The target was a sequence from phosphoribosylglycinamide formyltransferase 1 of Gammaproteobacteria, an enzyme of purine biosynthesis. Its site comprised a strand near the N-terminus, the loop and helix that follow, and a neighbouring hydrophobic face formed by other strands. All structures and outcomes here were computed, and none rests on a binding measurement.

Target sequence: MKKIVVLISGHGMNLQALIDACKSSYINAEIVGVFSNKSDAFGLQRAKSAGIFTALFCVATTPTTSTWIAILVMK

Starting minibinder, 75 residues: MEKILRIVRRFIEHIQRNGIRDEPVTIELDDGTIVTGTPVEEEILSPSGPRSIVVYVFDSPDGDELSIVIDYDPQ

Here is the predicted structure of the unmutated complex.
């Protein structure tokens, strides 16, 4: 069984295609999480309607060179 | 799920720092484990026809394959 994570920023068109394919058993995979950098991304609603774990991530860049990611779990 | 979240966090940090380049991504986890994600082009069926997506395929230490799909809007 393959496990899939989807990173989205907006409409989630490819996410929806994957959701449909998994539900119809066209692909033998499970979407285990959907992560968005935007809280208003419609793709989050697509994931929630399908019962898939969702979370936001926040990108921070320090003034020098470092980038780090905060993940906020949304219920 | 915890190991998946660790991989996802490091992957997001990588693409934010380096961009999405259709190149293998190597990630070192906090415990020293090294995982490599290889980009693969896949097609999935949708009501409007086949969709082409790029998937980063990671070998999981737990024996399950993990795929990360990037579904960002063009803007």
């Amino acid at each position: 069984m393959k496990k899939i994570v989807v990173l989205i920023s907006g409409h989630g068109m490819n996410l929806q295609a994957l959701i449909d394919a998994c539900k119809s058993s066209y692909i033998n995979a499970e979407i285990v999480g959907v992560f968005s950098n935007k809280s208003d991304a419609f793709g989050l609603q697509r994931a929630k309607s399908a019962g898939i774990f969702t979370a936001l991530f926040c990108v921070a860049t320090t003034p020098t060179t470092s980038t780090w990611i905060a993940i906020l779990v949304m219920k | 799920m915890e190991k998946i979240l660790r991989i996802v966090r490091r992957f997001i940090e990588h693409i934010q720092r380096n961009g999405i380049r259709d190149e293998p991504v190597t990630i070192e986890l906090d415990d020293g484990t090294i995982v490599t994600g290889t980009p693969v082009e896949e097609e999935i069926l949708s009501p409007s026809g086949p969709r082409s997506i790029v998937v980063y395929v990671f070998d999981s230490p737990d024996g399950d394959e993990l795929s990360i799909v990037i579904d960002y809007d063009p803007q």

In the starting model, the binder's fourth strand paired with the target's backbone at Lys3, Val5 and Leu7. The binder's helix lay across target Val5, Leu7, Phe35, Phe57 and Ile69, while its second and third strands met the target helix around Asn14 and Leu18. Each mutant was made from, and compared with, the best design so far, called the baseline. All mutations were in the binder.

Glu13Leu came out level with the baseline in the prediction and was not kept. The helix glutamate had rested against target Ile69, and leucine reached Trp68 and Ala70 as well. Binder Ile12 lost its contact with Ile69, however, which may have cancelled the gain.

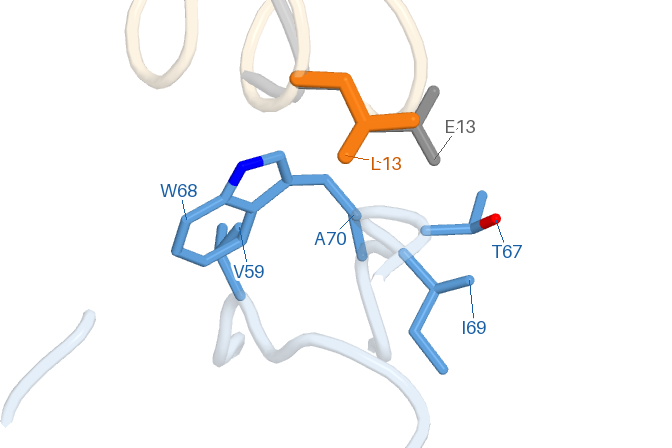
Glu13Leu near target Trp68, Ile69 and Ala70, with the old side chain gray, the new one orange and target residues blue. Throughout, dashed lines are the polar contacts of just the one model drawn; the text counts only contacts that most of the models share.

Leu45Pro with Ser67Asp came out ahead in the prediction and became the baseline. Proline, in the second strand, lay against target Tyr26 as leucine had. Aspartate kept the fourth strand's backbone hydrogen bonds to target Lys3 and Val5 and added contact with Ile4, although binder Val69 lost target Val6. A negative charge plausibly suited this lysine-rich end of the target, but the two mutations' contributions could not be separated.

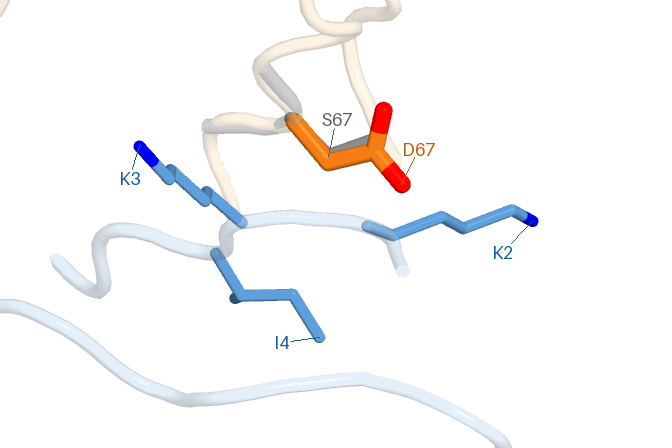
Ser67Asp beside target Lys2, Lys3 and Ile4.

The prediction put Ile12Lys with Arg51Gly far behind, and the complex could not be modelled with confidence. In the baseline, helix residue Ile12 sat among target Leu7, Phe57 and Ile69, while third-strand Arg51 lay along target Met13 and hydrogen-bonded to Asn14. Placing a charge in a hydrophobic patch or stripping away the arginine side chain could each have been costly.

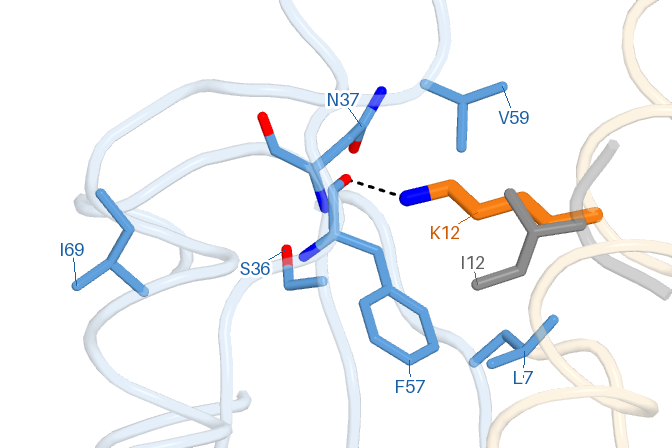
Ile12Lys with target Leu7, Phe57, Val59 and Ile69.

Arg51Lys with Val69Ile also came out far behind. Lysine preserved the hydrogen bond to target Asn14 but not the packing against Met13. Isoleucine kept the fourth strand's pairing and its contact with target Leu18, and added Val6. Losing Met13 or crowding the paired strands may have mattered, though such modest contact changes did not readily explain so large a drop.

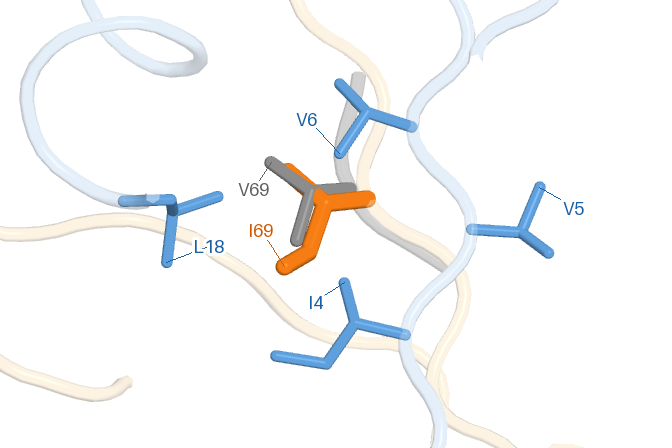
Val69Ile among target Ile4, Val5, Val6 and Leu18.

Arg51Gln with Asp71Glu fell far behind in the prediction. Glutamine only grazed target Asn14. Asp71, at the end of the fourth strand, had hydrogen-bonded to the backbone of target Met13, Asn14 and Leu15, as a carboxylate often does at the start of a helix. Glutamate still reached that backbone, but lost the bonds to the Asn14 side chain and Ser9 backbone, and binder Asp73 loosened against target His11. The longer side chain may have displaced its neighbours, on top of the loss at position 51.

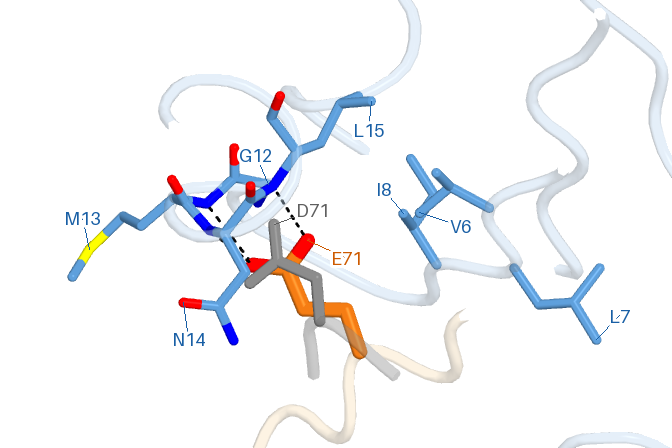
Asp71Glu near target Gly12, Met13, Asn14 and Leu15.

Leu66Phe, on its own, came out far behind the baseline. This fourth-strand leucine had touched target Lys3 and Val5, whereas phenylalanine met only Lys3. Further away, binder Arg9 lost target Ile69 and Asp73 lost its packing on His11, while a few other contacts appeared. The ring was probably too bulky to sit here without disturbing the wider fit.

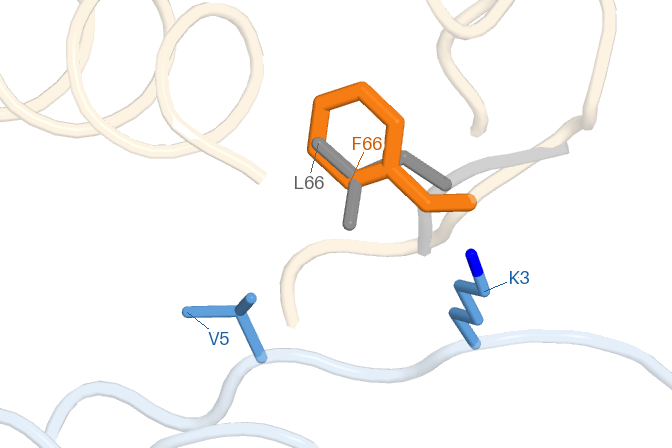
Leu66Phe beside target Lys3 and Val5.

Ile12Pro with Asp67Ser ended far behind in the prediction. Proline made no lasting contact with the hydrophobic patch that isoleucine had filled, while serine kept the same target contacts as aspartate. The binder shifted: its Leu5 and Val8 left target Phe35, and its Arg6 and Val8 formed backbone bonds with target Ile71 and Ile69. Proline, which disrupts helices, was the likelier cause, since serine merely restored the starting residue.

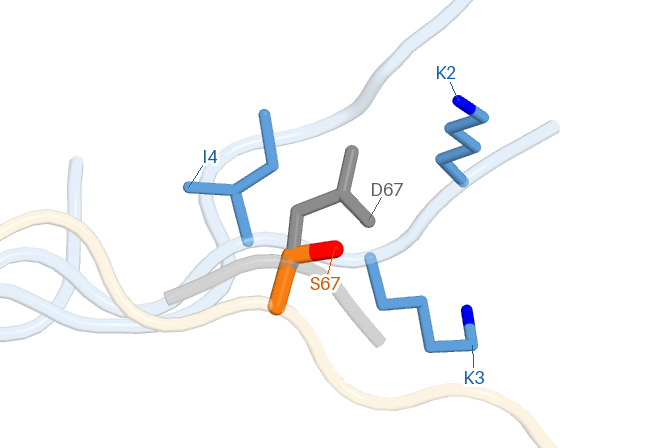
Asp67Ser beside target Lys2, Lys3 and Ile4.

Val55Phe with Glu65Asp came out ahead, and both were carried into the baseline. Valine in the third strand had made no stable contact with the target, but the larger phenylalanine reached Leu18 on the target helix. In the loop before the fourth strand, aspartate added a salt bridge to the contact glutamate had made with target Lys2. Either the hydrophobic packing or the charge pairing could have helped, despite binder Asp71 losing its bond to the target Asn14 side chain.

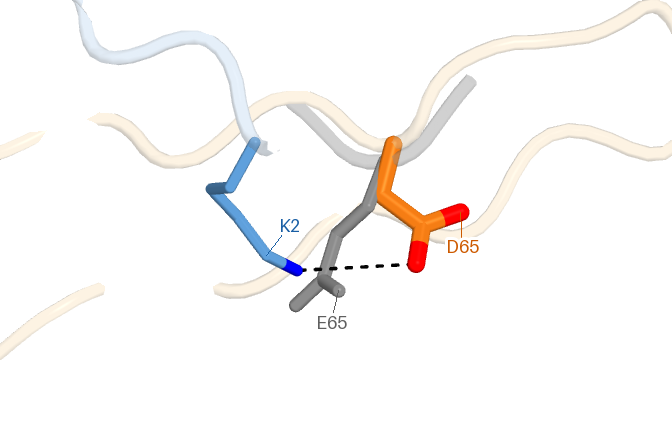
Glu65Asp next to target Lys2.

Glu43Gln left the prediction essentially unchanged and was not adopted. Both side chains only brushed target Tyr26 from the second strand, so the charge at this peripheral position appeared to matter little.

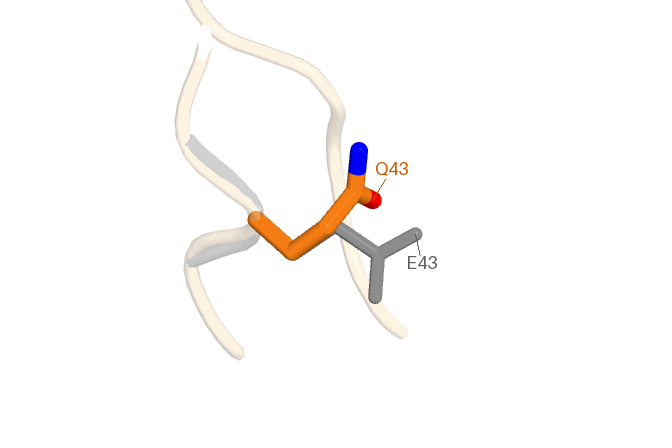
Glu43Gln, with no target residue close enough to be drawn.

Asp65Tyr with Ile68Val came out behind. Tyrosine gave up the salt bridge to target Lys2 without finding another steady partner, and binder Asp67 also lost Lys2. Valine, in the fourth strand, still touched target Leu7, though with a smaller side chain. The lost charge pair was the more visible change, but thinner packing could have contributed.

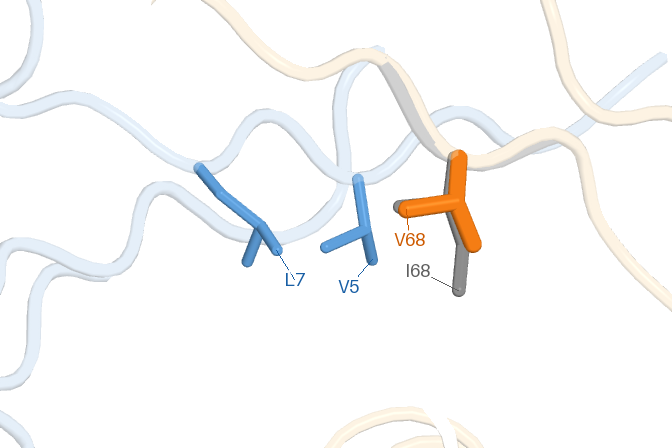
Ile68Val beside target Val5 and Leu7.

Glu43Thr with Leu66Ile finished about even with the baseline, which stayed in place. Threonine, like glutamate, hardly met target Tyr26. Isoleucine lost target Val5 and only skimmed Lys3, while binder Met1 picked up target Phe53. This suggested that the Val5 contact was dispensable, and that phenylalanine's earlier cost at position 66 had more to do with its size or shape.

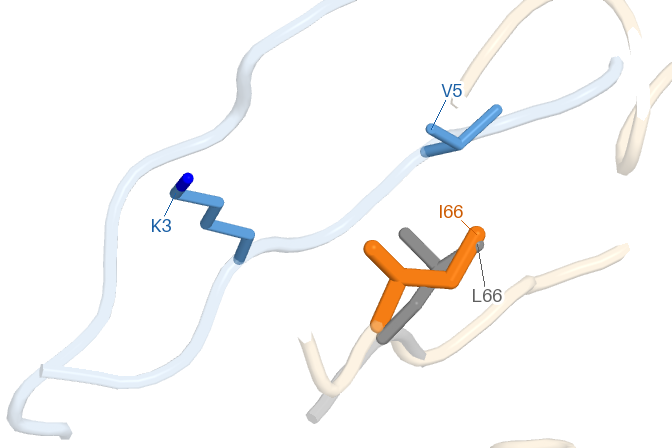
Leu66Ile near target Lys3 and Val5.

Phe55Tyr with Leu66Ile came out behind in the prediction. Isoleucine again made only glancing contact with target Lys3, and tyrosine failed to hold phenylalanine's contact with target Leu18. Because Leu66Ile had been tolerated in the previous mutant, tyrosine was the likelier cause; its polar hydroxyl may have fitted poorly in this hydrophobic spot.

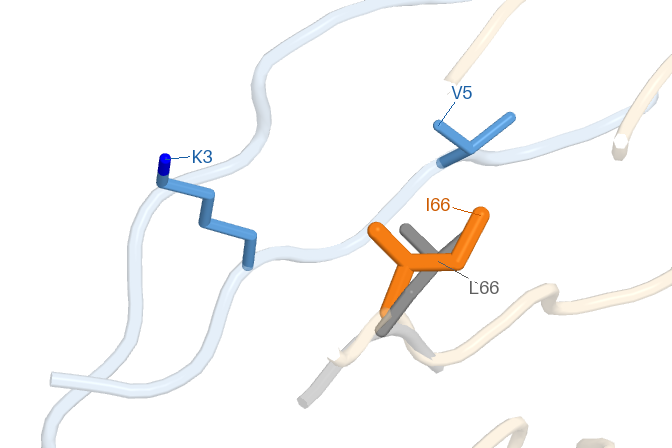
Leu66Ile with target Lys3 and Val5.

Arg17Lys came out neither ahead nor behind and was set aside. Both residues only just reached target Thr67 from the binder's helix, and the swap preserved the positive charge, so little changed at the interface.

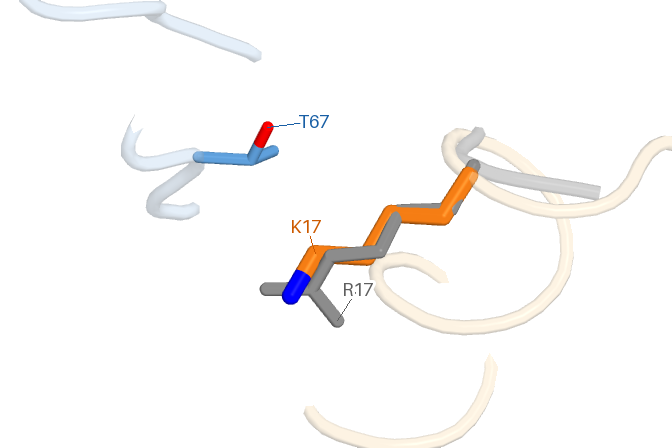
Arg17Lys near target Thr67.

Ile12Thr with Ile70Leu landed far behind in the prediction. The smaller, more polar threonine kept target Phe57 but lost Leu7 and Ile69. Leucine in the fourth strand packed against target Leu7, which isoleucine had scarcely touched. An underfilled hydrophobic patch at position 12 was a plausible explanation, although the strand mutation could not be ruled out.

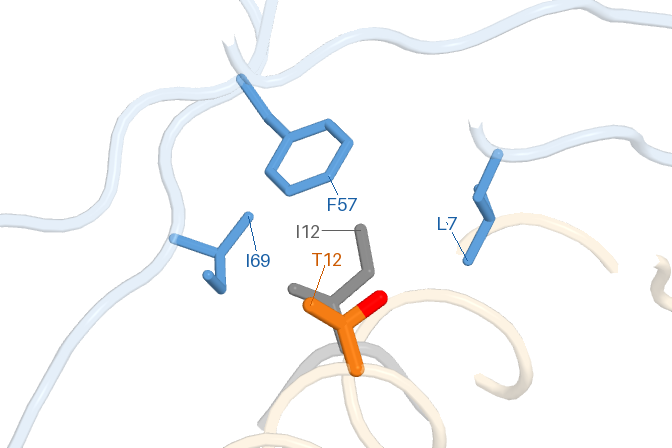
Ile12Thr facing target Leu7, Phe57 and Ile69.

Arg9Leu came out ahead in the prediction and joined the baseline. The helix arginine had leaned on target Ile69, and leucine settled against Ala70 instead. As a lone mutation, it accounted for the gain. An uncharged side chain that favors helices probably suited this nonpolar stretch of the target better.

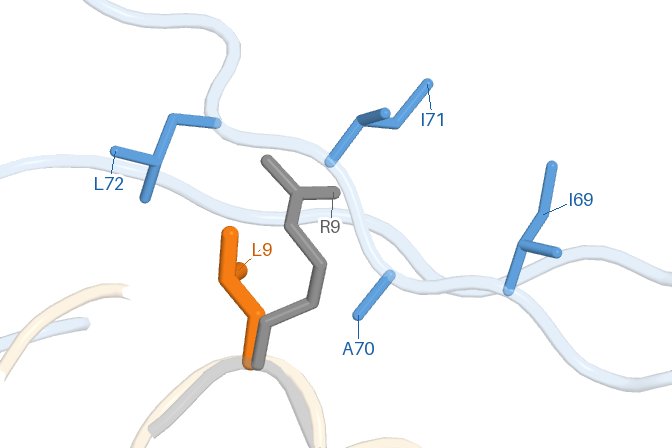
Arg9Leu beside target Ile69, Ala70, Ile71 and Leu72.

Ile12Trp with Arg51Asn came out far behind this baseline. Isoleucine had by then been resting on target Leu7, Phe57 and Ala70; tryptophan exchanged Ala70 for Asn37, Val59 and Trp68. Meanwhile binder Glu13 lost target Ile69 and Gln16 lost Val59, suggesting that the large ring had repositioned the helix. Asparagine bonded to target Asn14 but did not reach Met13. Either mutation might have outweighed the added contacts.

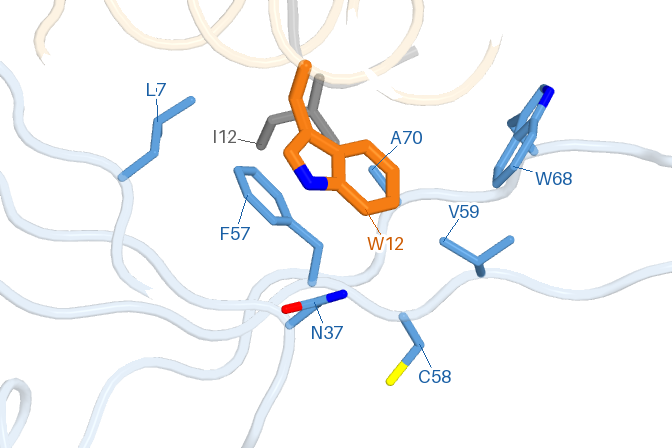
Ile12Trp among target Leu7, Asn37, Phe57, Val59 and Trp68.

With Asp67Tyr and Ile68Trp, the mutant fell far behind in the prediction. Tyrosine kept the backbone pairing and touched target Lys2 and Ile4, but lacked the salt bridge that Asp67 had been making with Lys2. Tryptophan lay against target Val5 instead of Leu7, and binder Leu66 lost Val5. Adjacent aromatic rings may have crowded the paired strand, and new bonds from binder Asp64 and Asp65 to target Lys3 did not compensate.

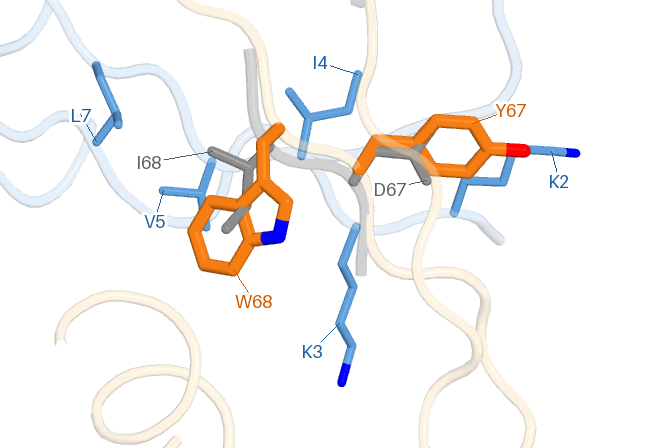
Asp67Tyr and Ile68Trp along target Lys2, Lys3, Ile4, Val5 and Leu7.

Glu13Asn with Tyr72His came out far behind. Asparagine remained engaged, hydrogen-bonding to the backbone of target Trp68 as well as Ala70. In the binder's terminal loop, tyrosine had covered target Leu7, Ile8 and Ser9, whereas histidine only brushed Ser9, and binder Asp71 and Asp73 lost their backbone bonds to that serine. The contacts pointed to the smaller, more polar ring, though asparagine may also have weakened the binder's helix.

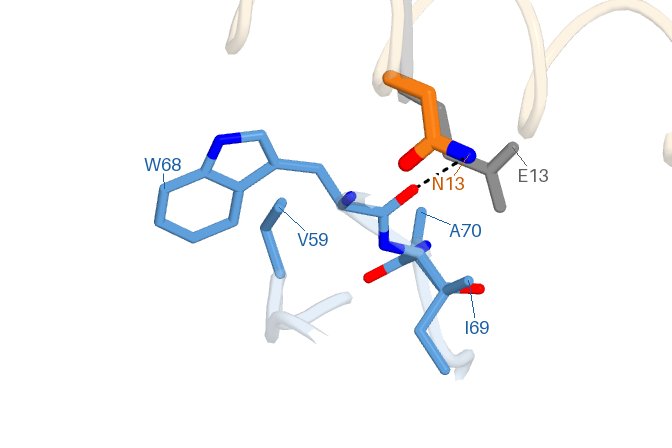
Glu13Asn near target Trp68, Ile69 and Ala70.

Phe55Val with Asp71Leu came out far behind in the prediction, with no reliable placement on the target. Valine removed the ring that had reached target Leu18, and leucine could not accept hydrogen bonds from the backbone of target Met13, Asn14 and Leu15. Earlier baselines had docked with Val55, so losing the aspartate was probably the greater harm.

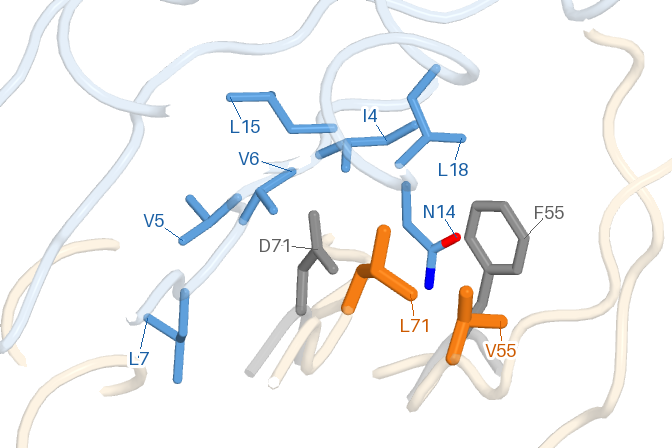
Asp71Leu and Phe55Val laid onto the earlier design's pose, with target Leu7, Asn14, Leu15 and Leu18.

The best design overall carried Arg9Leu, Leu45Pro, Val55Phe, Glu65Asp and Ser67Asp. It came out far ahead of the starting design in the prediction, with a confidently modelled interface.

Final sequence: MEKILRIVLRFIEHIQRNGIRDEPVTIELDDGTIVTGTPVEEEIPSPSGPRSIVFYVFDSPDGDDLDIVIDYDPQ

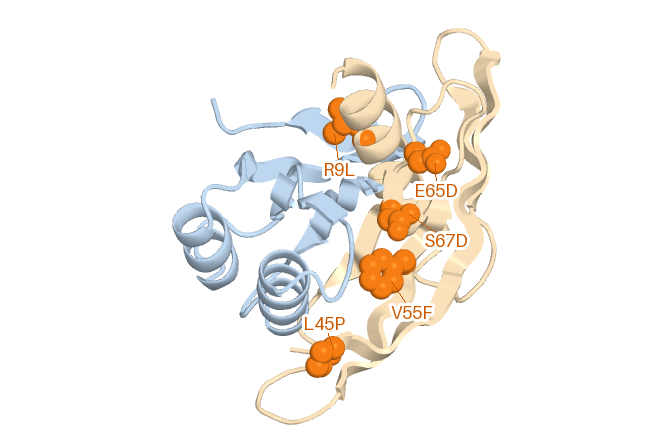
The final complex, with the target pale blue, the binder pale orange and side chains that differ from the start as orange spheres.

The predictions favored a binder whose fourth strand paired with target Lys3, Val5 and Leu7, with aliphatic side chains at binder positions 66, 68 and 69 and acidic residues near target Lys2. In the final model, binder Asp67 supplied that salt bridge rather than Asp65. At the strand's other end, they favored Asp71 against the start of the target helix, with Tyr72 and Asp73 along the preceding target loop. Medium-sized hydrophobic residues, binder Leu9 and Ile12, suited the face around target Leu7, Phe57 and Ala70. On the target helix, binder Phe55 covered Leu18 and Arg51 spanned Met13 and Asn14.

The predictions disfavored phenylalanine at binder position 66, the aromatic pair at 67 and 68, and probably tyrosine at 55. Every mutant that replaced Ile12, Arg51, Asp71 or Tyr72 came out far behind, though each carried a second mutation, so their individual importance remained an inference. Binder positions 17 and 43 tolerated the substitutions tried, and position 13 accepted leucine without benefit.